Editing a nanobody against an AMP-binding enzyme C-terminal domain

The target, from an AMP-binding enzyme C-terminal domain-containing protein of Euteleosteomorpha, was: MIIRRGENIYPAEIEQFLHTHPKVQEAQVIGVRDERMGEQVCACIRLKEGQDCSREEIRDFCKGQISHFKIPHYVCVCDSYPLTASGRSRRSN

The starting binder, a 126-residue nanobody (VHH), was: QVQLQESGGGLVQAGGSLRLSCAASGSISRILGMGWYRQAPGKEREFVAGIIGYDRINYADSVKGRFTISRDNAKNTVYLQMNSLKPEDTAVYYCAVRKVYNYDDDGGVLRARNYWGQGTQVTVSS

Predicted complex (target, then binder):
Amino acid sequence: MIIRRGENIYPAEIEQFLHTHPKVQEAQVIGVRDERMGEQVCACIRLKEGQDCSREEIRDFCKGQISHFKIPHYVCVCDSYPLTASGRSRRSN
Amino acid sequence: QVQLQESGGGLVQAGGSLRLSCAASGSISRILGMGWYRQAPGKEREFVAGIIGYDRINYADSVKGRFTISRDNAKNTVYLQMNSLKPEDTAVYYCAVRKVYNYDDDGGVLRARNYWGQGTQVTVSS
């Protein structure tokens, strides 16, 4: 749960929406602390093989579909070792 | 850059306990997660436990029920409580911090990588 300006933001809701993006293999939404901007929503995106994606493309996908305050401020491409046992999509290993 | 200071390793008998600590300092903005990996001689570095964001905790199957990860957000410190230690837990344990490393604000995506501590030796004797 991320709290911004007295509002609760639930990462799973945003993650479920981002998984509908045709280029997205996996999304993890987290709060990150910024020295100057406080806590911000970050979407850590694992792209499908051979895909490329910009921050603007992800944010534009969200506009008009989820509330503006839930739209990830940061988009981070996650292409190396995440802090998990598998480091992969939901398919079991 | 982010600096990682690990402590708490040592020699312990099987069945014993150790508590590892890792403090992050310096460039600590936009940390995505913190955790622990380990590497035994001749083996690949393997995931042990991690915290993504503030509250998403993951463990390797081999340590579930024996190890507990926790984080002190005010101190930017991650801990690994290791109970019921076995000889197979013998390894160098590395603190890992995953954080954003670039400043591209012009519509590009941010990139993250793991940053590593120097490692602390844990030796479990039979």
């Amino acid at each position: 749960m991320i709290i911004r300006r007295g509002e609760n933001i639930y990462p799973a809701e945003i993650e479920q929406f981002l998984h509908t993006h045709p280029k997205v293999q996996e999304a993890q939404v987290i709060g990150v602390r910024d020295e100057r901007m406080g806590e911000q929503v970050c979407a850590c995106i694992r792209l499908k093989e051979g895909q490329d994606c910009s921050r603007e493309e992800i944010r534009d996908f969200c506009k008009g579909q989820i509330s503006h305050f839930k739209i990830p401020h940061y988009v981070c491409v996650c292409d190396s070792y995440p802090l998990t046992a598998s480091g992969r999509s939901r398919r079991s290993n | 850059q982010v600096q990682l200071q690990e402590s708490g390793g040592g020699l312990v008998q099987a069945g014993g306990s150790l508590r590892l600590s890792c403090a992050a300092s310096g460039s600590i903005s936009r940390i995505l997660g913190m955790g622990w990996y380990r590497q035994a001689p001749g083996k690949e570095r393997e995931f042990v436990a991690g915290i993504i964001g503030y509250d998403r905790i993951n463990y390797a199957d081999s340590v579930k029920g024996r190890f507990t990860i926790s984080r002190d957000n005010a101190k930017n410190t991650v801990y690994l409580q290791m109970n019921s230690l076995k000889p197979e837990d013998t390894a160098v344990y590395y603190c890992a911090v995953r954080k954003v490393y670039n400043y591209d604000d012009d519509g590009g995506v941010l990139r993250a990588r793991n940053y590593w501590g120097q490692g602390t030796q844990v030796t479990v004797s039979s």

The site centered on the target's strands around Ile30 and Cys76 and its loop around Leu83. In the starting model, the binder's CDR1 met target Arg33, Cys44 and Tyr74, while CDR2 covered Ile30 and formed a salt bridge with Glu15. CDR3 paired its backbone with target Val75 and Val77, and the framework lay against Pro82 through Ala85. Numbering runs sequentially along each chain, not by an antibody scheme.

All structures, and all calls on whether binding rose, fell or held, were computed rather than measured. Every edit was made in the binder, on the best design so far, which I call the reference.

The first design carried p.Gly50Lys in CDR2, where glycine had only grazed target Leu83. Against the target, it was predicted to perform worse than the reference. No reliable binding pose emerged. A long, charged side chain may have been hard to house beside that hydrophobic leucine.

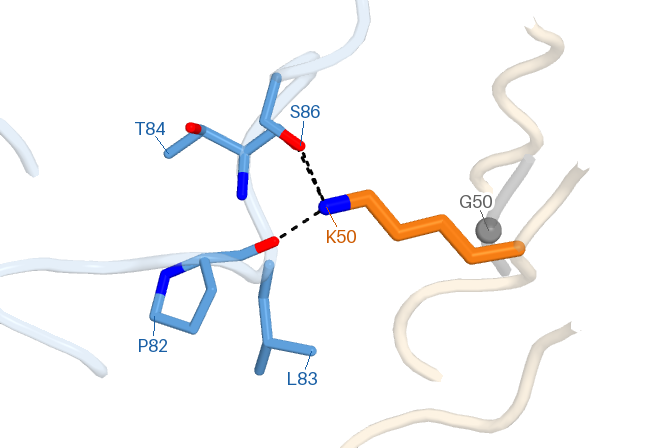
The p.Gly50Lys edit near target Pro82, Leu83 and Thr84, with the old side chain in gray, the new one in orange and target residues in blue. Dashes in these pictures mark polar contacts in a single prediction; some don't hold up in repeat predictions, and the text doesn't count them.

Next came p.Leu32Gly in CDR1, replacing a leucine that rested on target Cys44. Taken alone, the variant might well bind less tightly than the reference, by prediction. Its placement on the target was uncertain. Glycine presumably gave up the hydrophobic contact and loosened the loop.

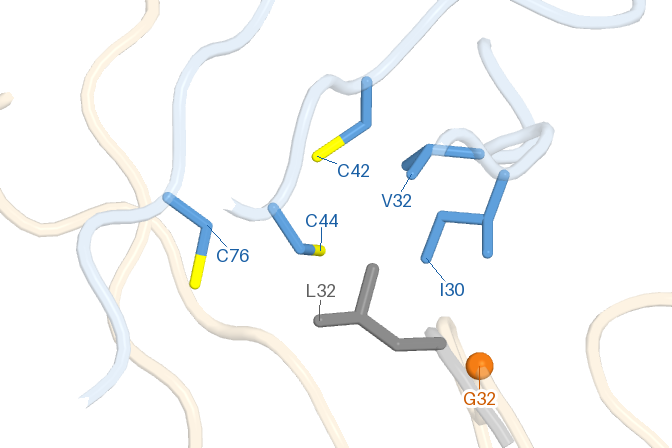
The p.Leu32Gly edit with target Ile30, Val32, Cys42, Cys44 and Cys76.

With p.Leu32Val, the same leucine against target Cys44 became valine. The modelled variant bound worse, probably, and again found no dependable pose. Valine is hydrophobic but shorter, so the two results together suggested that this position needed leucine's reach.

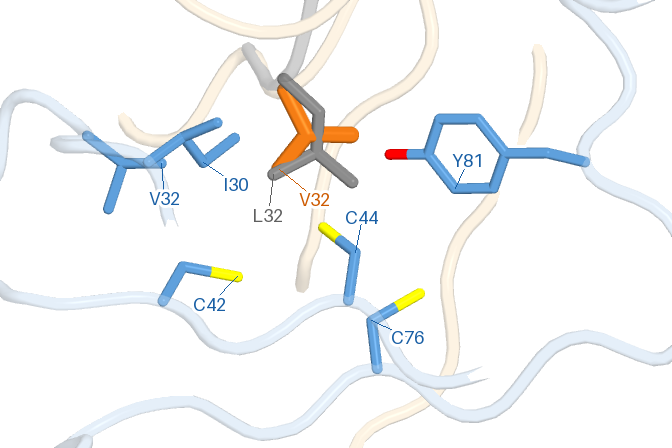
The p.Leu32Val edit with target Ile30, Val32, Cys44 and Tyr81.

In CDR3, p.Leu110Phe changed a residue that lay on target Tyr74 and Cys76 and made backbone hydrogen bonds with Val75 and Val77. This design was predicted to perform on par with the reference. Phe110 touched target Arg55 and Tyr74, but no longer showed the backbone pairing. Binder Leu32 picked up target Val32 and Cys42, and binder Val100 reached Cys76, while binder Val109 left Ser54. Gains and losses apparently cancelled, and leucine stayed.

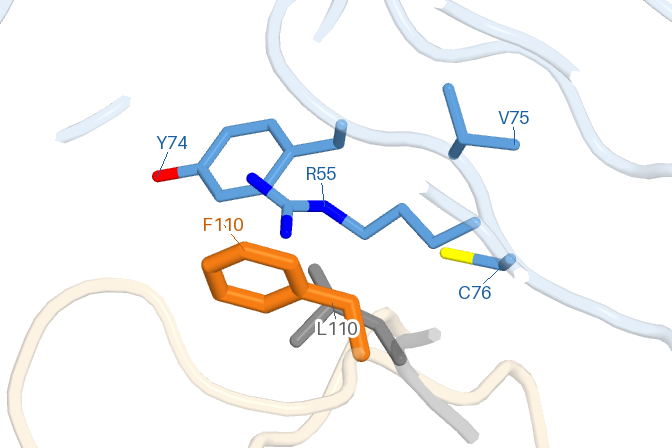
The p.Leu110Phe edit with target Arg55, Tyr74, Val75 and Cys76.

One design combined p.Gly53Met in CDR2 with p.Arg111Met in CDR3, whose old residues had brushed target Ile30 and Cys76, respectively. It was expected to bind far less tightly than the reference and could not be placed with confidence. Crowding at position 53 or the lost charge at 111 could have been responsible, but neither edit was tested separately.

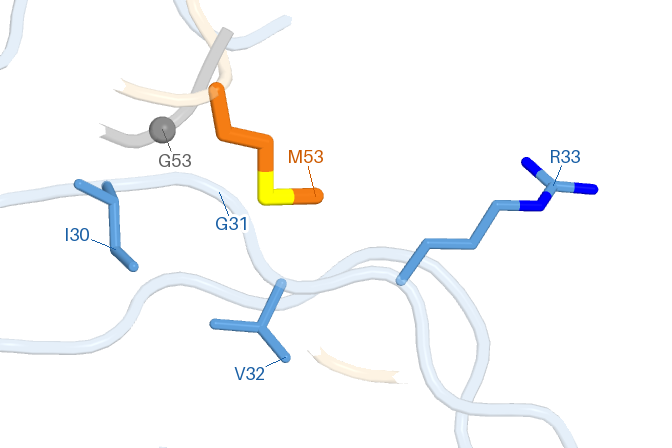
The p.Gly53Met edit with target Ile30, Gly31, Val32 and Arg33.

The edit p.Ala112Tyr replaced a CDR3 alanine in slight contact with target Cys76. By the calculation, it probably bound worse, and no trustworthy pose came out. The ring may have been too bulky where the loop approached the target strand.

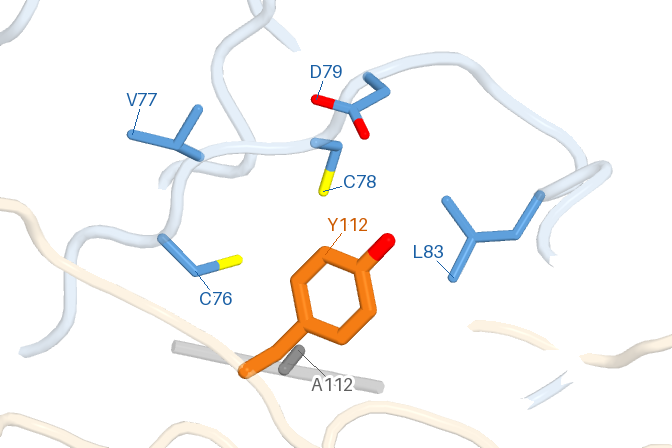
The p.Ala112Tyr edit with target Cys76, Val77, Cys78 and Asp79.

Back in CDR1, p.Gly33Leu changed a glycine that just reached target Leu83. Predicted performance was worse than the reference's, and the complex was poorly defined. Leucine would suit a hydrophobic neighbor chemically, so lack of room or a disturbed backbone seemed the likelier cause.

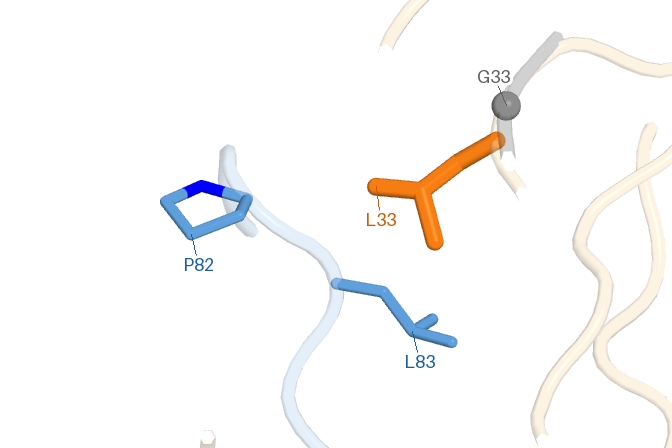
The p.Gly33Leu edit with target Pro82 and Leu83.

Then came p.Gly108Asp, at a CDR3 glycine that skimmed target Arg55. On its own, the model suggested, this variant might well bind more tightly, and it became the reference. Asp108 still made only marginal contact with Arg55. Binder Leu32 gained target Val32 and Cys42, but binder Val109 lost Ser54 and Val77, and binder Leu110 lost its backbone bond to Val75. These contacts did not clearly explain the gain, though attraction between the acid and the nearby arginine was plausible.

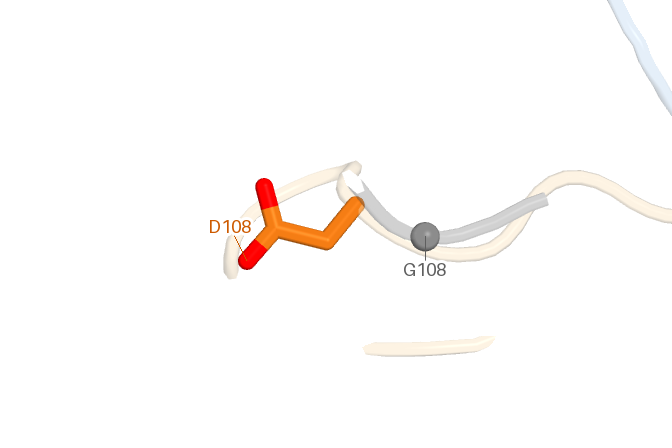
The p.Gly108Asp edit, with no target residue close enough to be drawn.

The following design paired p.Asn58Phe in CDR2 with p.Ala112Lys. Asn58 had sat against target Thr84, and Ala112 had lightly touched Cys76, Val77 and Asp79. Predicted binding was far worse, with no credible pose. Both edits added bulk, and one removed a polar amide, but their effects could not be separated.

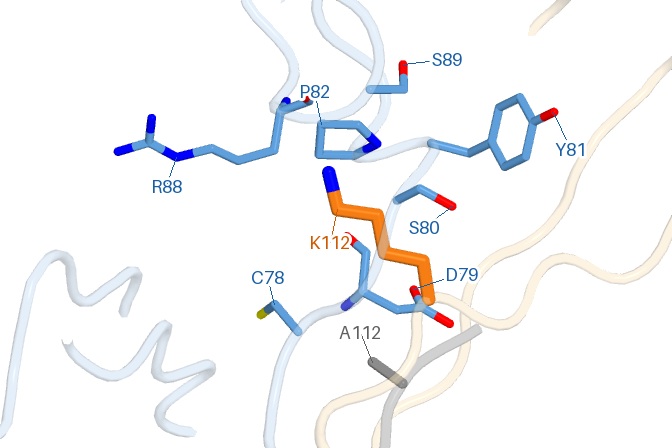
The p.Ala112Lys edit, with the variant laid onto the earlier design's pose, near target Cys78, Asp79, Tyr81 and Pro82.

With p.Ile31Tyr, the change fell on a CDR1 isoleucine at the fringe of target Gly31 and Val32. The variant was computed to perform far worse than the reference, and its position on the target was unresolved. Such light contacts did not explain so large a drop; perhaps isoleucine helped shape the loop.

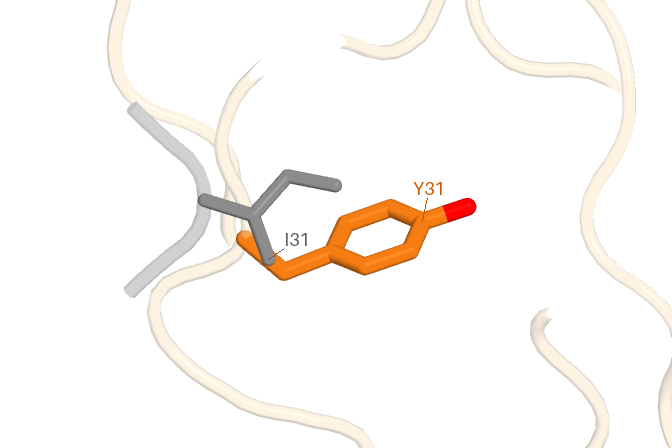
The p.Ile31Tyr edit, with no target residue near enough to appear.

The edit p.Ala112Gly removed the methyl group from the alanine beside target Cys76, Val77 and Asp79. Taken alone, it was expected to bind far less tightly. Gly112 held no lasting contact, binder Leu110 lost target Cys76 and its backbone bond to Val77, and binder Leu32 lost Val32. New contacts from binder Arg56 to target Gln28 and binder Val100 to Tyr74 evidently did not compensate. Since both larger and smaller residues had fared poorly, alanine probably offered a useful mix of compactness and backbone restraint.

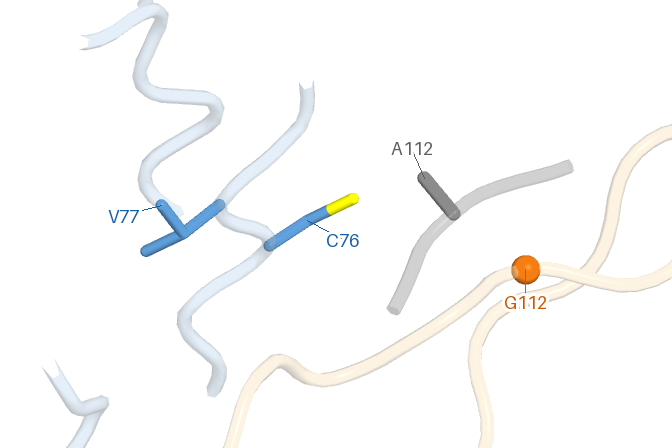
The p.Ala112Gly edit with target Cys76 and Val77.

Next was p.Gly107Met, at a CDR3 glycine with no persistent target contact. The modelled variant bound better, probably, and was carried forward as the reference. Met107 lay against target Arg55, His73 and Tyr74, where its flexible, nonpolar chain likely covered previously unused surface. Binder Ile52 gained target Gln28 and binder Val100 gained Cys76. Against that, binder Tyr37 lost target Leu83, and binder Lys64 came near the similarly charged target Arg91.

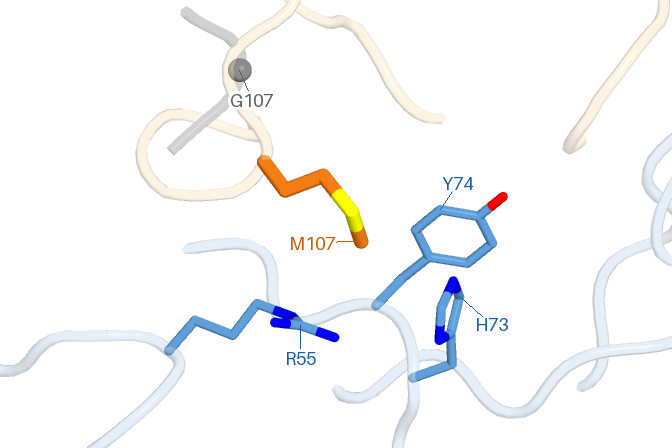
The p.Gly107Met edit with target Arg55, His73 and Tyr74.

Another design joined p.Tyr54Val in CDR2 with p.Arg98Met in CDR3. Tyr54 had touched and hydrogen-bonded to target Glu39, while Arg98 had bonded to Gln28 and leaned on Pro82. The pair was predicted to perform far better and became the reference. The pose shifted. Val54 made a backbone hydrogen bond with target Gly31 and nestled against Gly31, Val32, Arg33 and Glu39, while Met98 settled on Cys78, Pro82 and Leu83. Binder Tyr37 gained target Tyr81 and Leu83, and binder Arg56 bonded to Gln28, although binder Ser29 and Arg30 gave up their bonds to Arg33. Valine may have allowed a closer approach to the strand, and methionine may have suited the nonpolar patch better than a charge did, but neither could be credited alone.

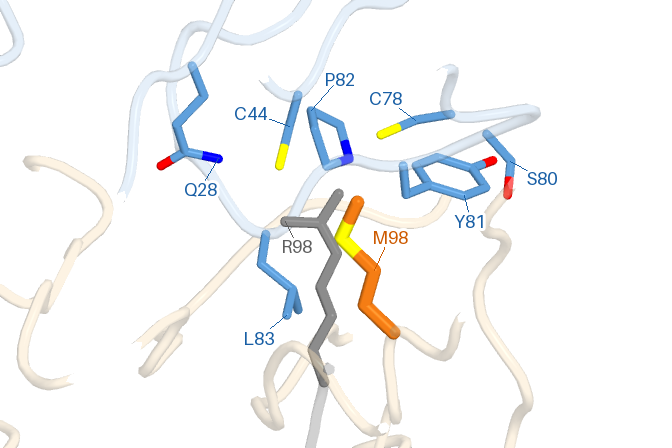
The p.Arg98Met edit with target Gln28, Cys78, Pro82 and Leu83.

The edit p.Asn58Asp replaced an asparagine that now hydrogen-bonded to target Gln28 and the Leu83 backbone while touching Thr84. By prediction, this variant might well bind less tightly. Asp58 kept Thr84 and moved onto Ala85, bonding to its backbone, but lost both original bonds. Binder Tyr37 slipped from target Leu83 to Pro82, and binder Val54 lost its packing against Gly31. The amide's hydrogen-bond donor, which aspartate lacks and the earlier phenylalanine also lacked, probably mattered.

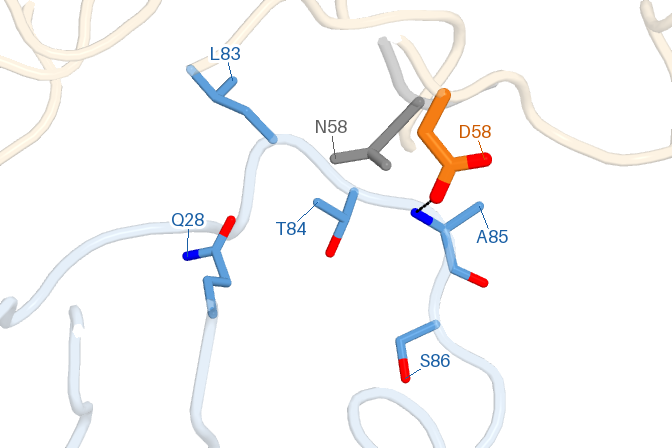
The p.Asn58Asp edit with target Gln28, Leu83, Thr84 and Ala85.

With p.Ala112Pro, the change fell on an alanine that by now paired its backbone with target Val77 and Asp79. Computed binding was far worse, and no convincing pose was found. Proline has no backbone NH to donate and restricts the chain's angles, which likely disrupted that pairing.

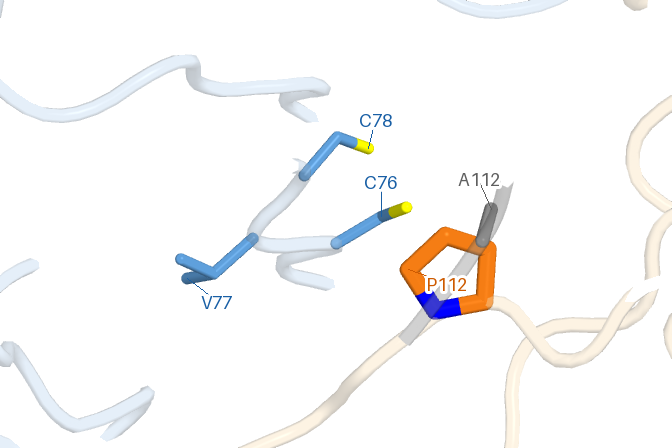
The p.Ala112Pro edit with target Cys76, Val77 and Cys78.

A design with both p.Tyr101Phe and p.Ala112Pro changed the same backbone-paired alanine along with a CDR3 tyrosine that made no regular target contact. It was predicted to perform far worse than the reference. Phe101 stayed clear of the target, and Pro112 touched target Cys78 and Pro82 without the backbone bonds. Binder Leu32 and Ile52 gained contacts, but binder Tyr37 lost target Tyr81, Asn58 lost its bond to Gln28, and Met98 lost Cys78. Proline alone had already caused a large drop, so it was the likely cause here too.

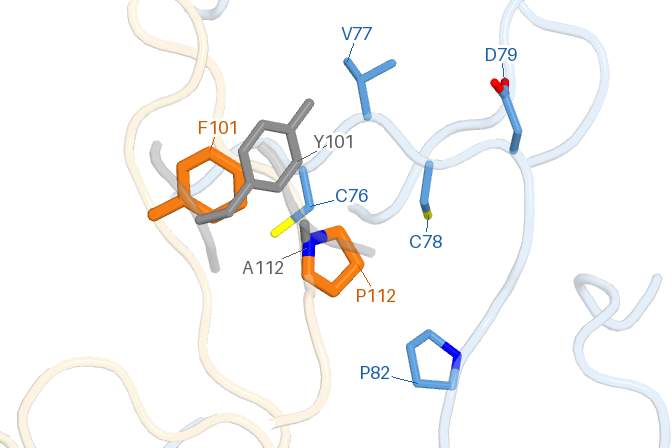
The p.Ala112Pro and p.Tyr101Phe design with target Cys76, Val77, Cys78, Asp79 and Pro82.

The best design overall carried p.Tyr54Val, p.Arg98Met, p.Gly107Met and p.Gly108Asp. It was predicted to bind far better than the start, with a confidently modelled interface, and its sequence was: QVQLQESGGGLVQAGGSLRLSCAASGSISRILGMGWYRQAPGKEREFVAGIIGVDRINYADSVKGRFTISRDNAKNTVYLQMNSLKPEDTAVYYCAVMKVYNYDDDMDVLRARNYWGQGTQVTVSS

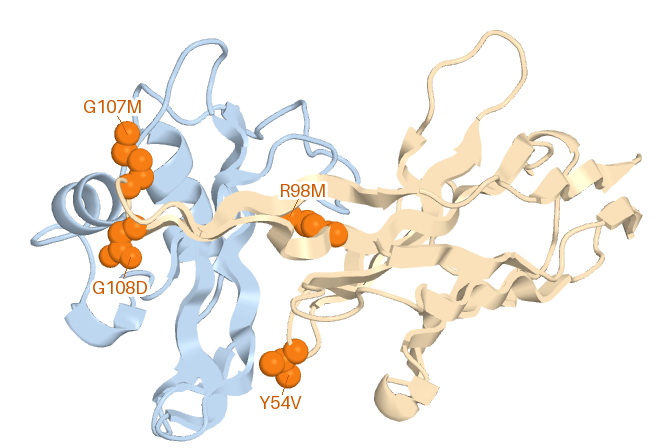
The whole final complex, with the target in pale blue, the binder in pale orange and the side chains that differ from the start as orange spheres.

For this target, the predictions favored a CDR3 that paired with the backbone at target Val75, Val77 and Asp79, through binder Leu110 and Ala112. They favored nonpolar cover over target Cys78 and Tyr81 through Ala85, supplied by binder Tyr37, Phe47, Met98 and Trp116. Near target Arg55, they favored a flexible hydrophobic residue at 107 and an acid at 108. In the final model, binder Asp108 formed a salt bridge with that arginine, and binder Arg111 formed another with target Asp52.

In CDR2, the favored arrangement had Arg56 bridging to target Glu15, a neutral amide at 58 bonding to target Gln28 and Leu83, and a compact valine at 54 against target Gly31, though valine was only tested together with Met98. The predictions argued against shortening binder Leu32, putting large side chains at Gly33 or Gly50, tyrosine at 31, aspartate at 58, and every replacement tried for Ala112.